Changes to a minibinder against a GIY-YIG domain protein

The target was a GIY-YIG domain-containing protein from Nostocales.

Target sequence: MAFYRMPDDYGQAALYFIIDSASELLLYIGETKHSNKRWKGVHDCKSYIENYQELHHRYQLQTAVNIAFWWDAPVERKPRQDLEQALIQMWRSPFNKEMWELWGQPFGNF

Starting binder sequence: QYPDPEDRRYMEMIERARRHDDEMFEIMDVLAARYLDDPDAPPTLKLSLRAFRDLFGGRLGGPRSAAYRR

Nothing was measured experimentally, and all structures and effects on binding are a model's predictions.

1. H20E/D21H changed the binder's first helix. H20 lay against target W91 and R92, D21 against L25 and W91, and they hydrogen-bonded to the target backbone at M90 and L26, respectively. Predicted binding held level, so the starting design remained the running best. E20 formed a salt bridge with target R92, perhaps offsetting its lost backbone bond, while H21 kept the bond to L26.

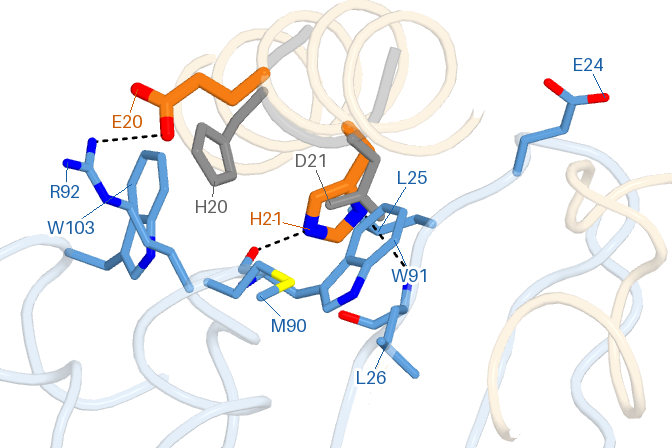
H20E/D21H near target L26, M90, W91 and R92, with old side chains gray, new ones orange and target residues blue. Only one of the repeated predictions is pictured each time, with dashes for its possible hydrogen bonds; some don't hold up in repeat predictions, and the text doesn't count them.

2. D54L replaced a second-helix aspartate that hydrogen-bonded to target W70 but sat near the like charge of D72. It made little predicted difference and was dropped. Leucine only grazed target F3 and Y4, so losing W70 may have cancelled any relief from repulsion.

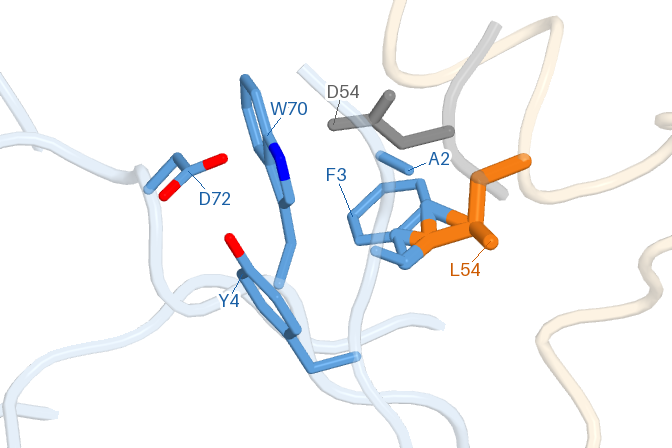
D54L beside target F3, Y4, W70 and D72.

3. M24L/P63Y altered a first-helix methionine resting on target M90 and W91, and a loop proline with no lasting contact. The pair was predicted to improve binding and became the running best. L24 kept both partners, while Y63 brushed target I19 and S21. Leucine may cover that hydrophobic patch with less flexibility, but neither change was tested alone.

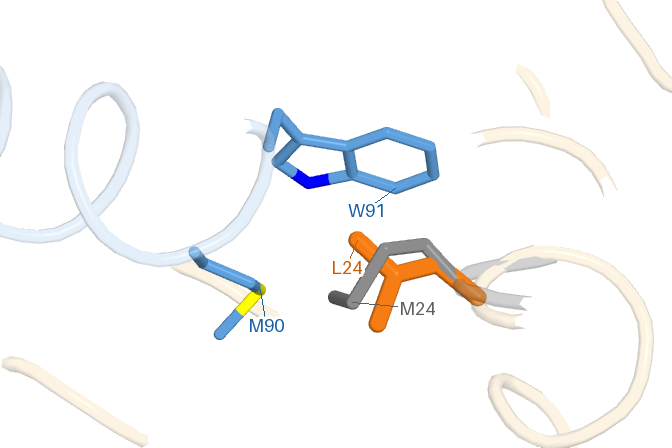
M24L against target M90 and W91.

4. A17S/H20Y changed an alanine touching target W103 and the histidine beside target M90, W91 and R92. A large predicted loss ruled the pair out. The binder could not be placed reliably, leaving no contacts to explain the result. Polar serine may have suited the tryptophan surface poorly.

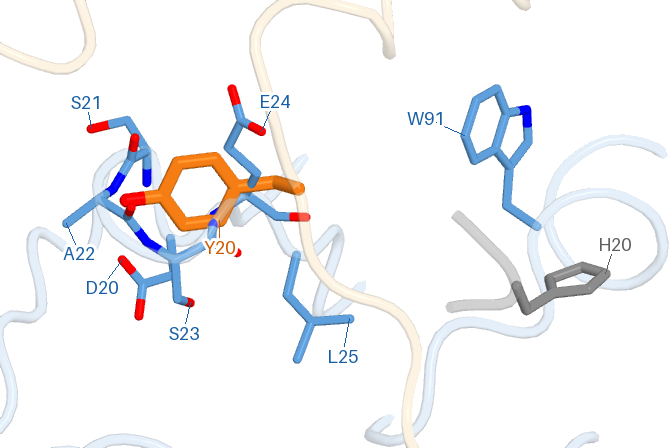
H20Y, with the variant overlaid on the earlier design's pose, shown with target E24, L25 and W91.

5. D7V/L47I involved both helices. D7 had a salt bridge to target R58, a hydrogen bond to Y59 and contact with L55, while binder L47 touched target L83. The changes were predicted to impair binding severely and were discarded. No dependable pose emerged. Valine cannot make aspartate's polar bonds, a plausible cause, though L47I may have contributed.

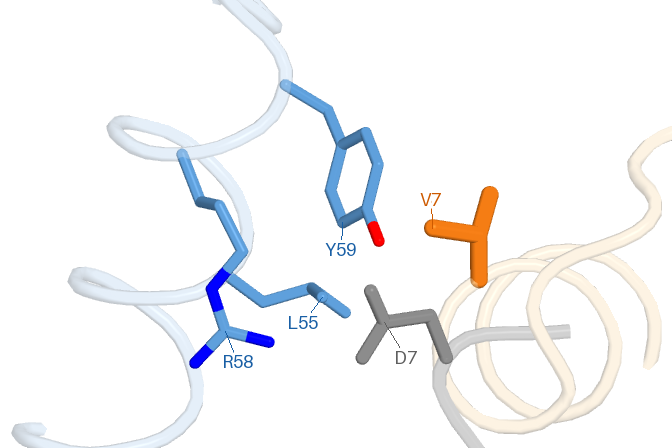
D7V near target L55, R58 and Y59.

6. H20L/A66M replaced the histidine bonded to target M90 and a loop alanine skimming target I67, A68 and F69. Predicted binding fell sharply, and neither change was kept. In a shifted pose, L20 met target W103 and M66 made a backbone hydrogen bond with target I67, while binder R59 lost its salt bridge to target E24. Removing polarity at position 20 may have hurt, as may rearranging the loop.

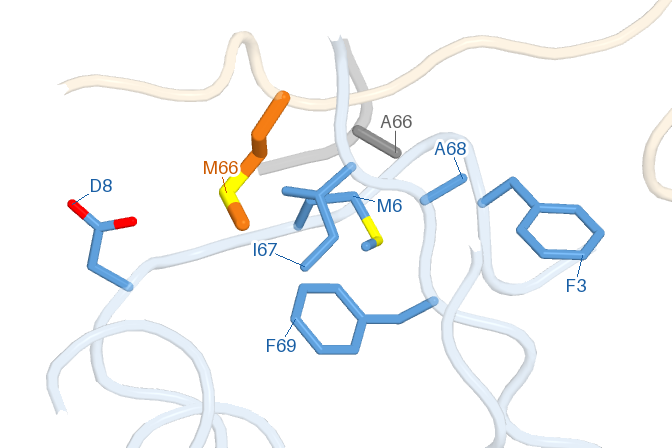
A66M among target M6, I67, A68 and F69.

7. D21Q/S65I changed the aspartate that touched target W91 and bonded to the L26 backbone, plus a loop serine grazing target I67. The prediction was essentially unchanged, and the running best stood. Q21 hydrogen-bonded to the target backbone at both L26 and W91, whereas I65 found no stable partner. The extra bond brought no net benefit in this pairing.

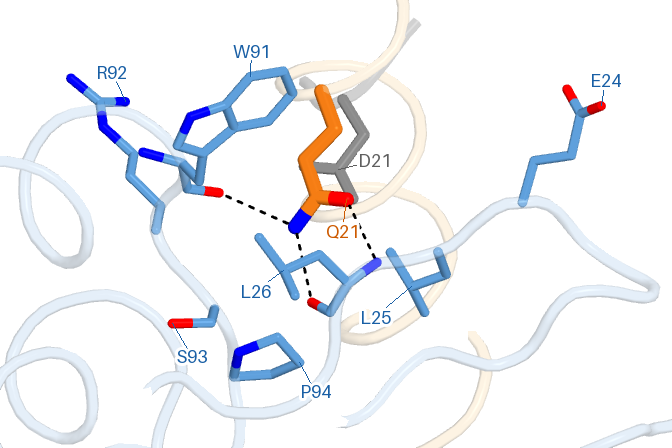
D21Q beside target L25, L26 and W91.

8. L24K/L60K put lysines in place of leucines, the first covering target M90 and W91, the second reaching from the loop to target I19, E24 and L25. The result was a predicted loss, so both leucines stayed. K24 retained only W91, K60 disengaged, and binder H20 lost its backbone bond. Charged groups probably suited these largely hydrophobic contacts poorly.

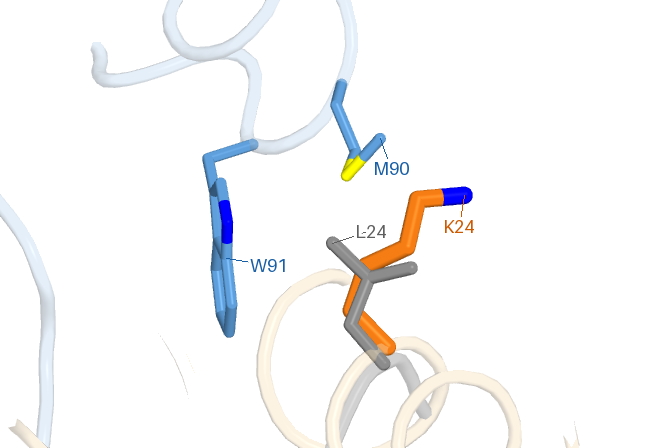
L24K next to target M90 and W91.

9. F52W enlarged a second-helix ring that rested on target W91. This single change was predicted to impair binding greatly and was rejected. W52 still touched W91, but the binder shifted, suggesting that the space could not accommodate a double ring.

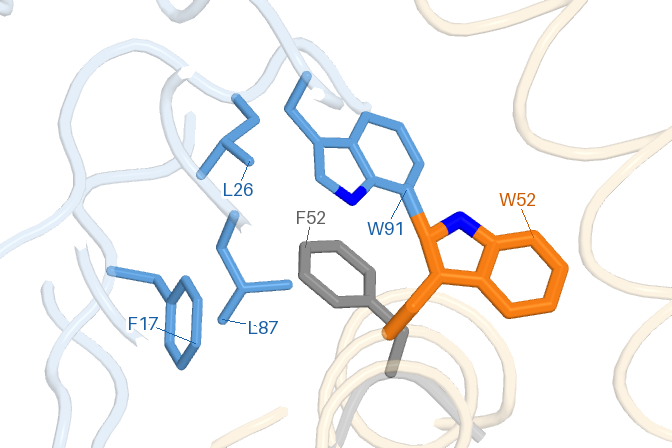
F52W among target F17, L26, L87 and W91.

10. F25K/F52Y changed a phenylalanine on each helix, both touching target W91. A predicted gain made this the running best. The pose shifted, both new residues kept W91, and K25 added a salt bridge and a backbone hydrogen bond to target E24. Lysine can lay its carbon chain on a ring while its tip reaches an acid, which may have helped, although the tyrosine's share was not separated.

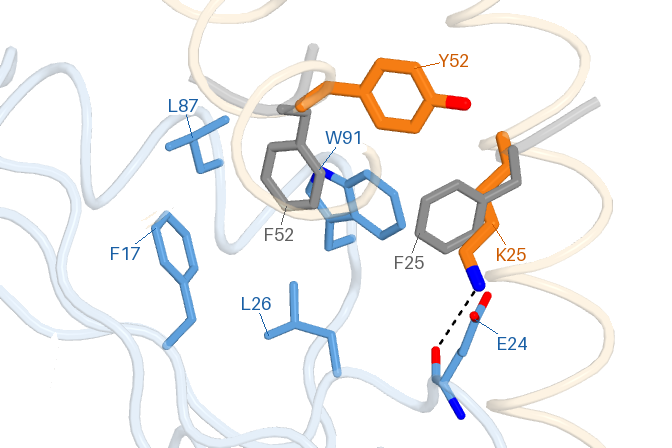
F25K/F52Y near target E24, L26, L87 and W91.

11. Y52V put a small branched side chain where the new tyrosine met target W91. It was predicted to impair binding, and tyrosine was retained. Valine still reached W91 but presumably covered it less well. Together with the tryptophan result, this suggested that a single aromatic ring was the preferred size.

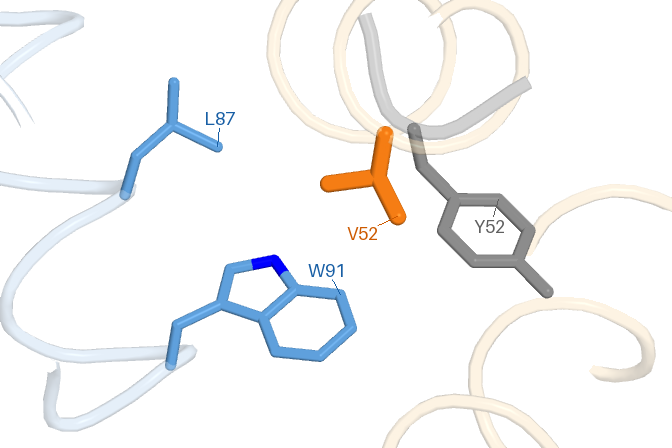
Y52V beside target L87 and W91.

12. L55E/G62V replaced a second-helix leucine lying on target F17 and I19, and a loop glycine in faint contact with target I67 and F69. The predicted loss was large, and the pair was dropped. E55 sat against target F17 and W70, while V62 brushed I67 and A68. Burying a charge was a likely cost, though valine could also have strained the loop.

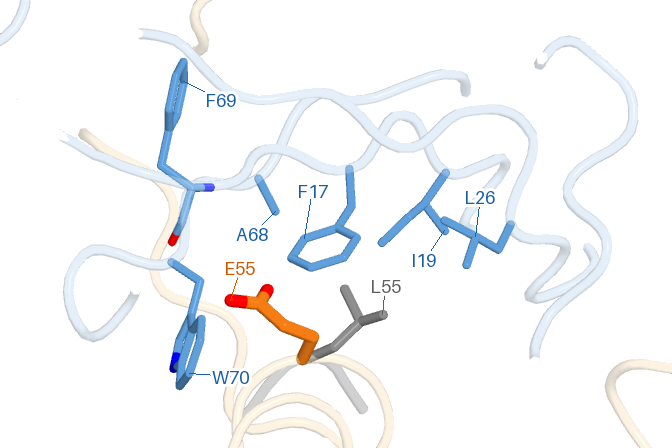
L55E among target F17, I19, L26 and W70.

13. R64F exchanged a loop arginine that scarcely reached target N66 and I67. Predicted binding stayed about the same, so arginine remained. F64 settled on target M6, while binder L47 lost a contact with target W70, possibly an even trade.

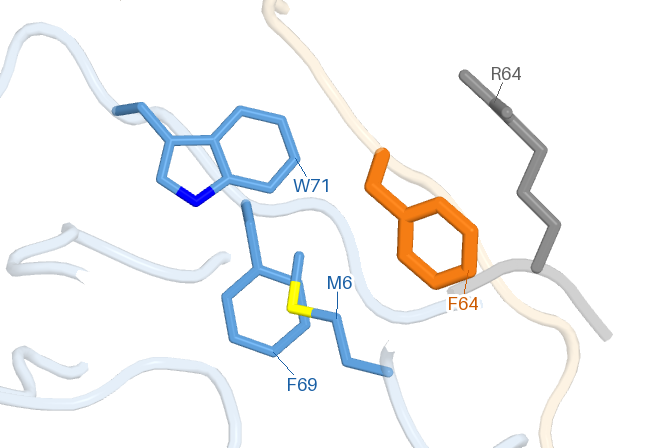
R64F near target M6, F69 and W71, with the old binder overlaid on the new pose.

14. D21Q, now alone, again replaced the aspartate touching target W91 and bonded to L26. It was predicted to improve binding and joined the running best. Q21 lay against both residues and hydrogen-bonded to both backbones, probably because its longer amide can donate as well as accept. In trial 7, either S65I or the absence of F25K/F52Y may have obscured this benefit.

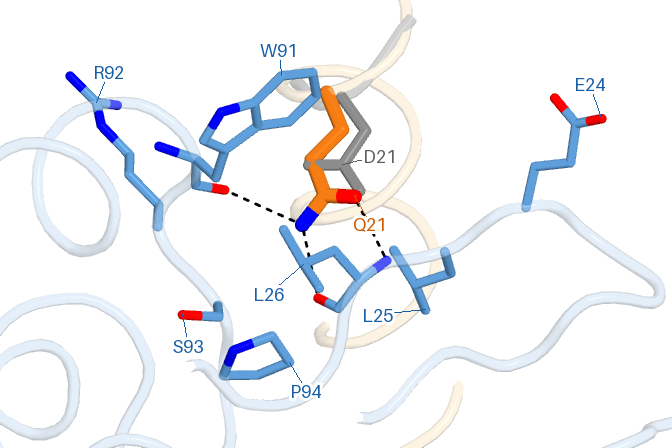
D21Q with target L26, W91 and R92.

15. H20Y/S65L changed the histidine at target M90, W91 and R92, and the serine lightly touching target Y4, N66 and I67. The predicted effect was neutral, and neither was adopted. Y20 preserved histidine's contacts and added a hydrogen bond to R92. L65 nestled against target F3, V65, N66 and I67, with a backbone bond to V65. The contacts did not explain the lack of gain.

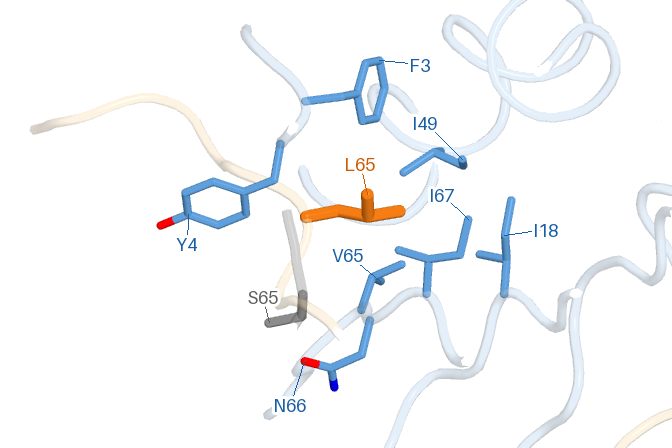
S65L near target F3, V65, N66 and I67, with the old binder overlaid on the new pose.

16. S65L/A66P altered adjacent loop residues with only glancing contacts around target Y4 and I67. Neither gain nor loss was predicted, leaving the running best in place. L65 again bonded to target V65, and P66 made a backbone hydrogen bond to target Q53. Binder Y68 lost target I49, so the loop may simply have swapped contacts.

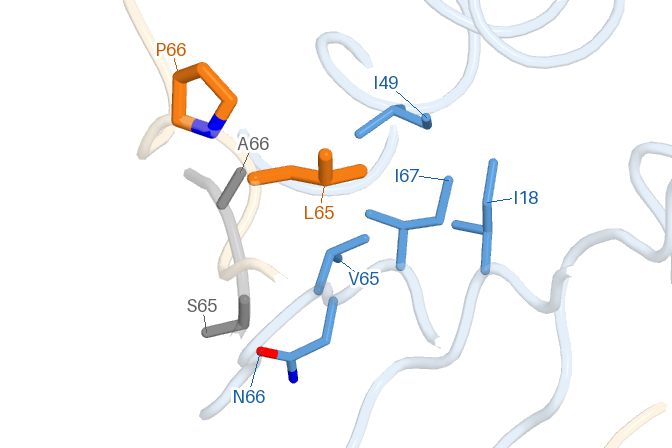
S65L/A66P near target I49, V65 and I67, with the old binder overlaid on the new pose.

17. H20Y/P42D replaced the histidine bonded to target M90 and a loop proline with no persistent partner. Predicted binding hardly moved, and the pair was set aside. Y20 again kept that bond and added one to target R92, while D42 stayed unengaged. This tolerance of tyrosine cast suspicion on A17S in trial 4, although the surrounding design differed.

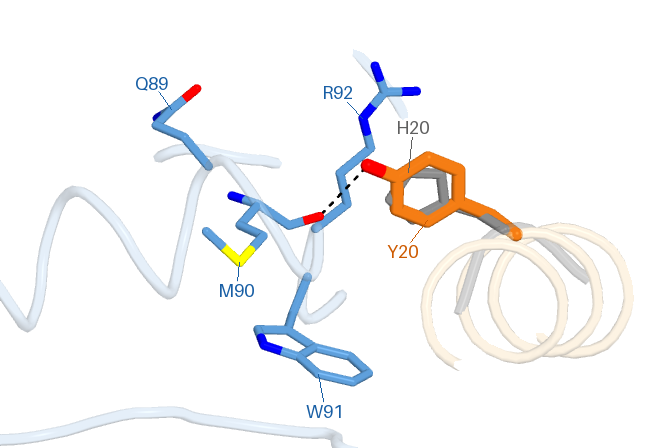
H20Y beside target M90, W91 and R92.

18. Y10G/A66P removed a first-helix tyrosine that touched target F107 and bonded to the G108 backbone, along with the alanine grazing target Y4, V65 and I67. The prediction was comparable to the running best, which was retained. G10 only brushed target L55 and F107, and P66 had no regular contact. Binder M13 picked up target P106, perhaps compensating.

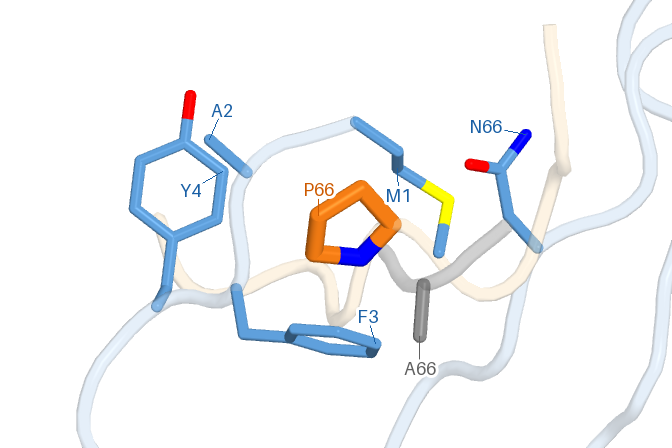
A66P near target F3, Y4 and N66.

The best design overall came from trial 14 and carried D21Q/M24L/F25K/F52Y/P63Y. It was predicted to bind far better than the start, with a confidently modelled interface.

Final binder sequence: QYPDPEDRRYMEMIERARRHQDELKEIMDVLAARYLDDPDAPPTLKLSLRAYRDLFGGRLGGYRSAAYRR

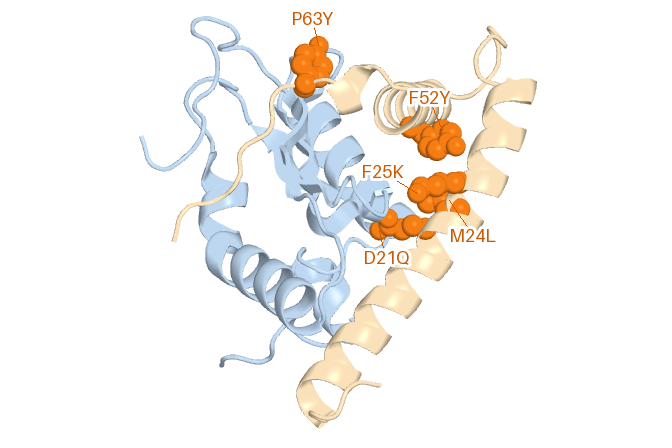
The final complex, with the target pale blue, the binder pale orange and side chains that differ from the start as orange spheres.

The predictions favored a binder built around target W91 and nearby M90, L26 and E24. On the binder, that meant glutamine at 21 to bridge two stretches of target backbone, and a single aromatic ring at 52, both supported by individual changes. Leucine at 24 for hydrophobic packing and lysine at 25 to reach target E24 were favored as members of pairs. Binder position 20 accepted histidine or tyrosine, each able to pack and hydrogen-bond.

Paired losses argued, less directly, for keeping binder D7 by target R58 and Y59, A17 against target W103, and the leucines at 47, 55 and 60. The predictions disfavored tryptophan or valine at 52, and combinations that put leucine at 20 or charge at 24, 55 or 60. Binder Y10 appeared dispensable, and extra contacts from loop positions 64 to 66 brought no predicted gain.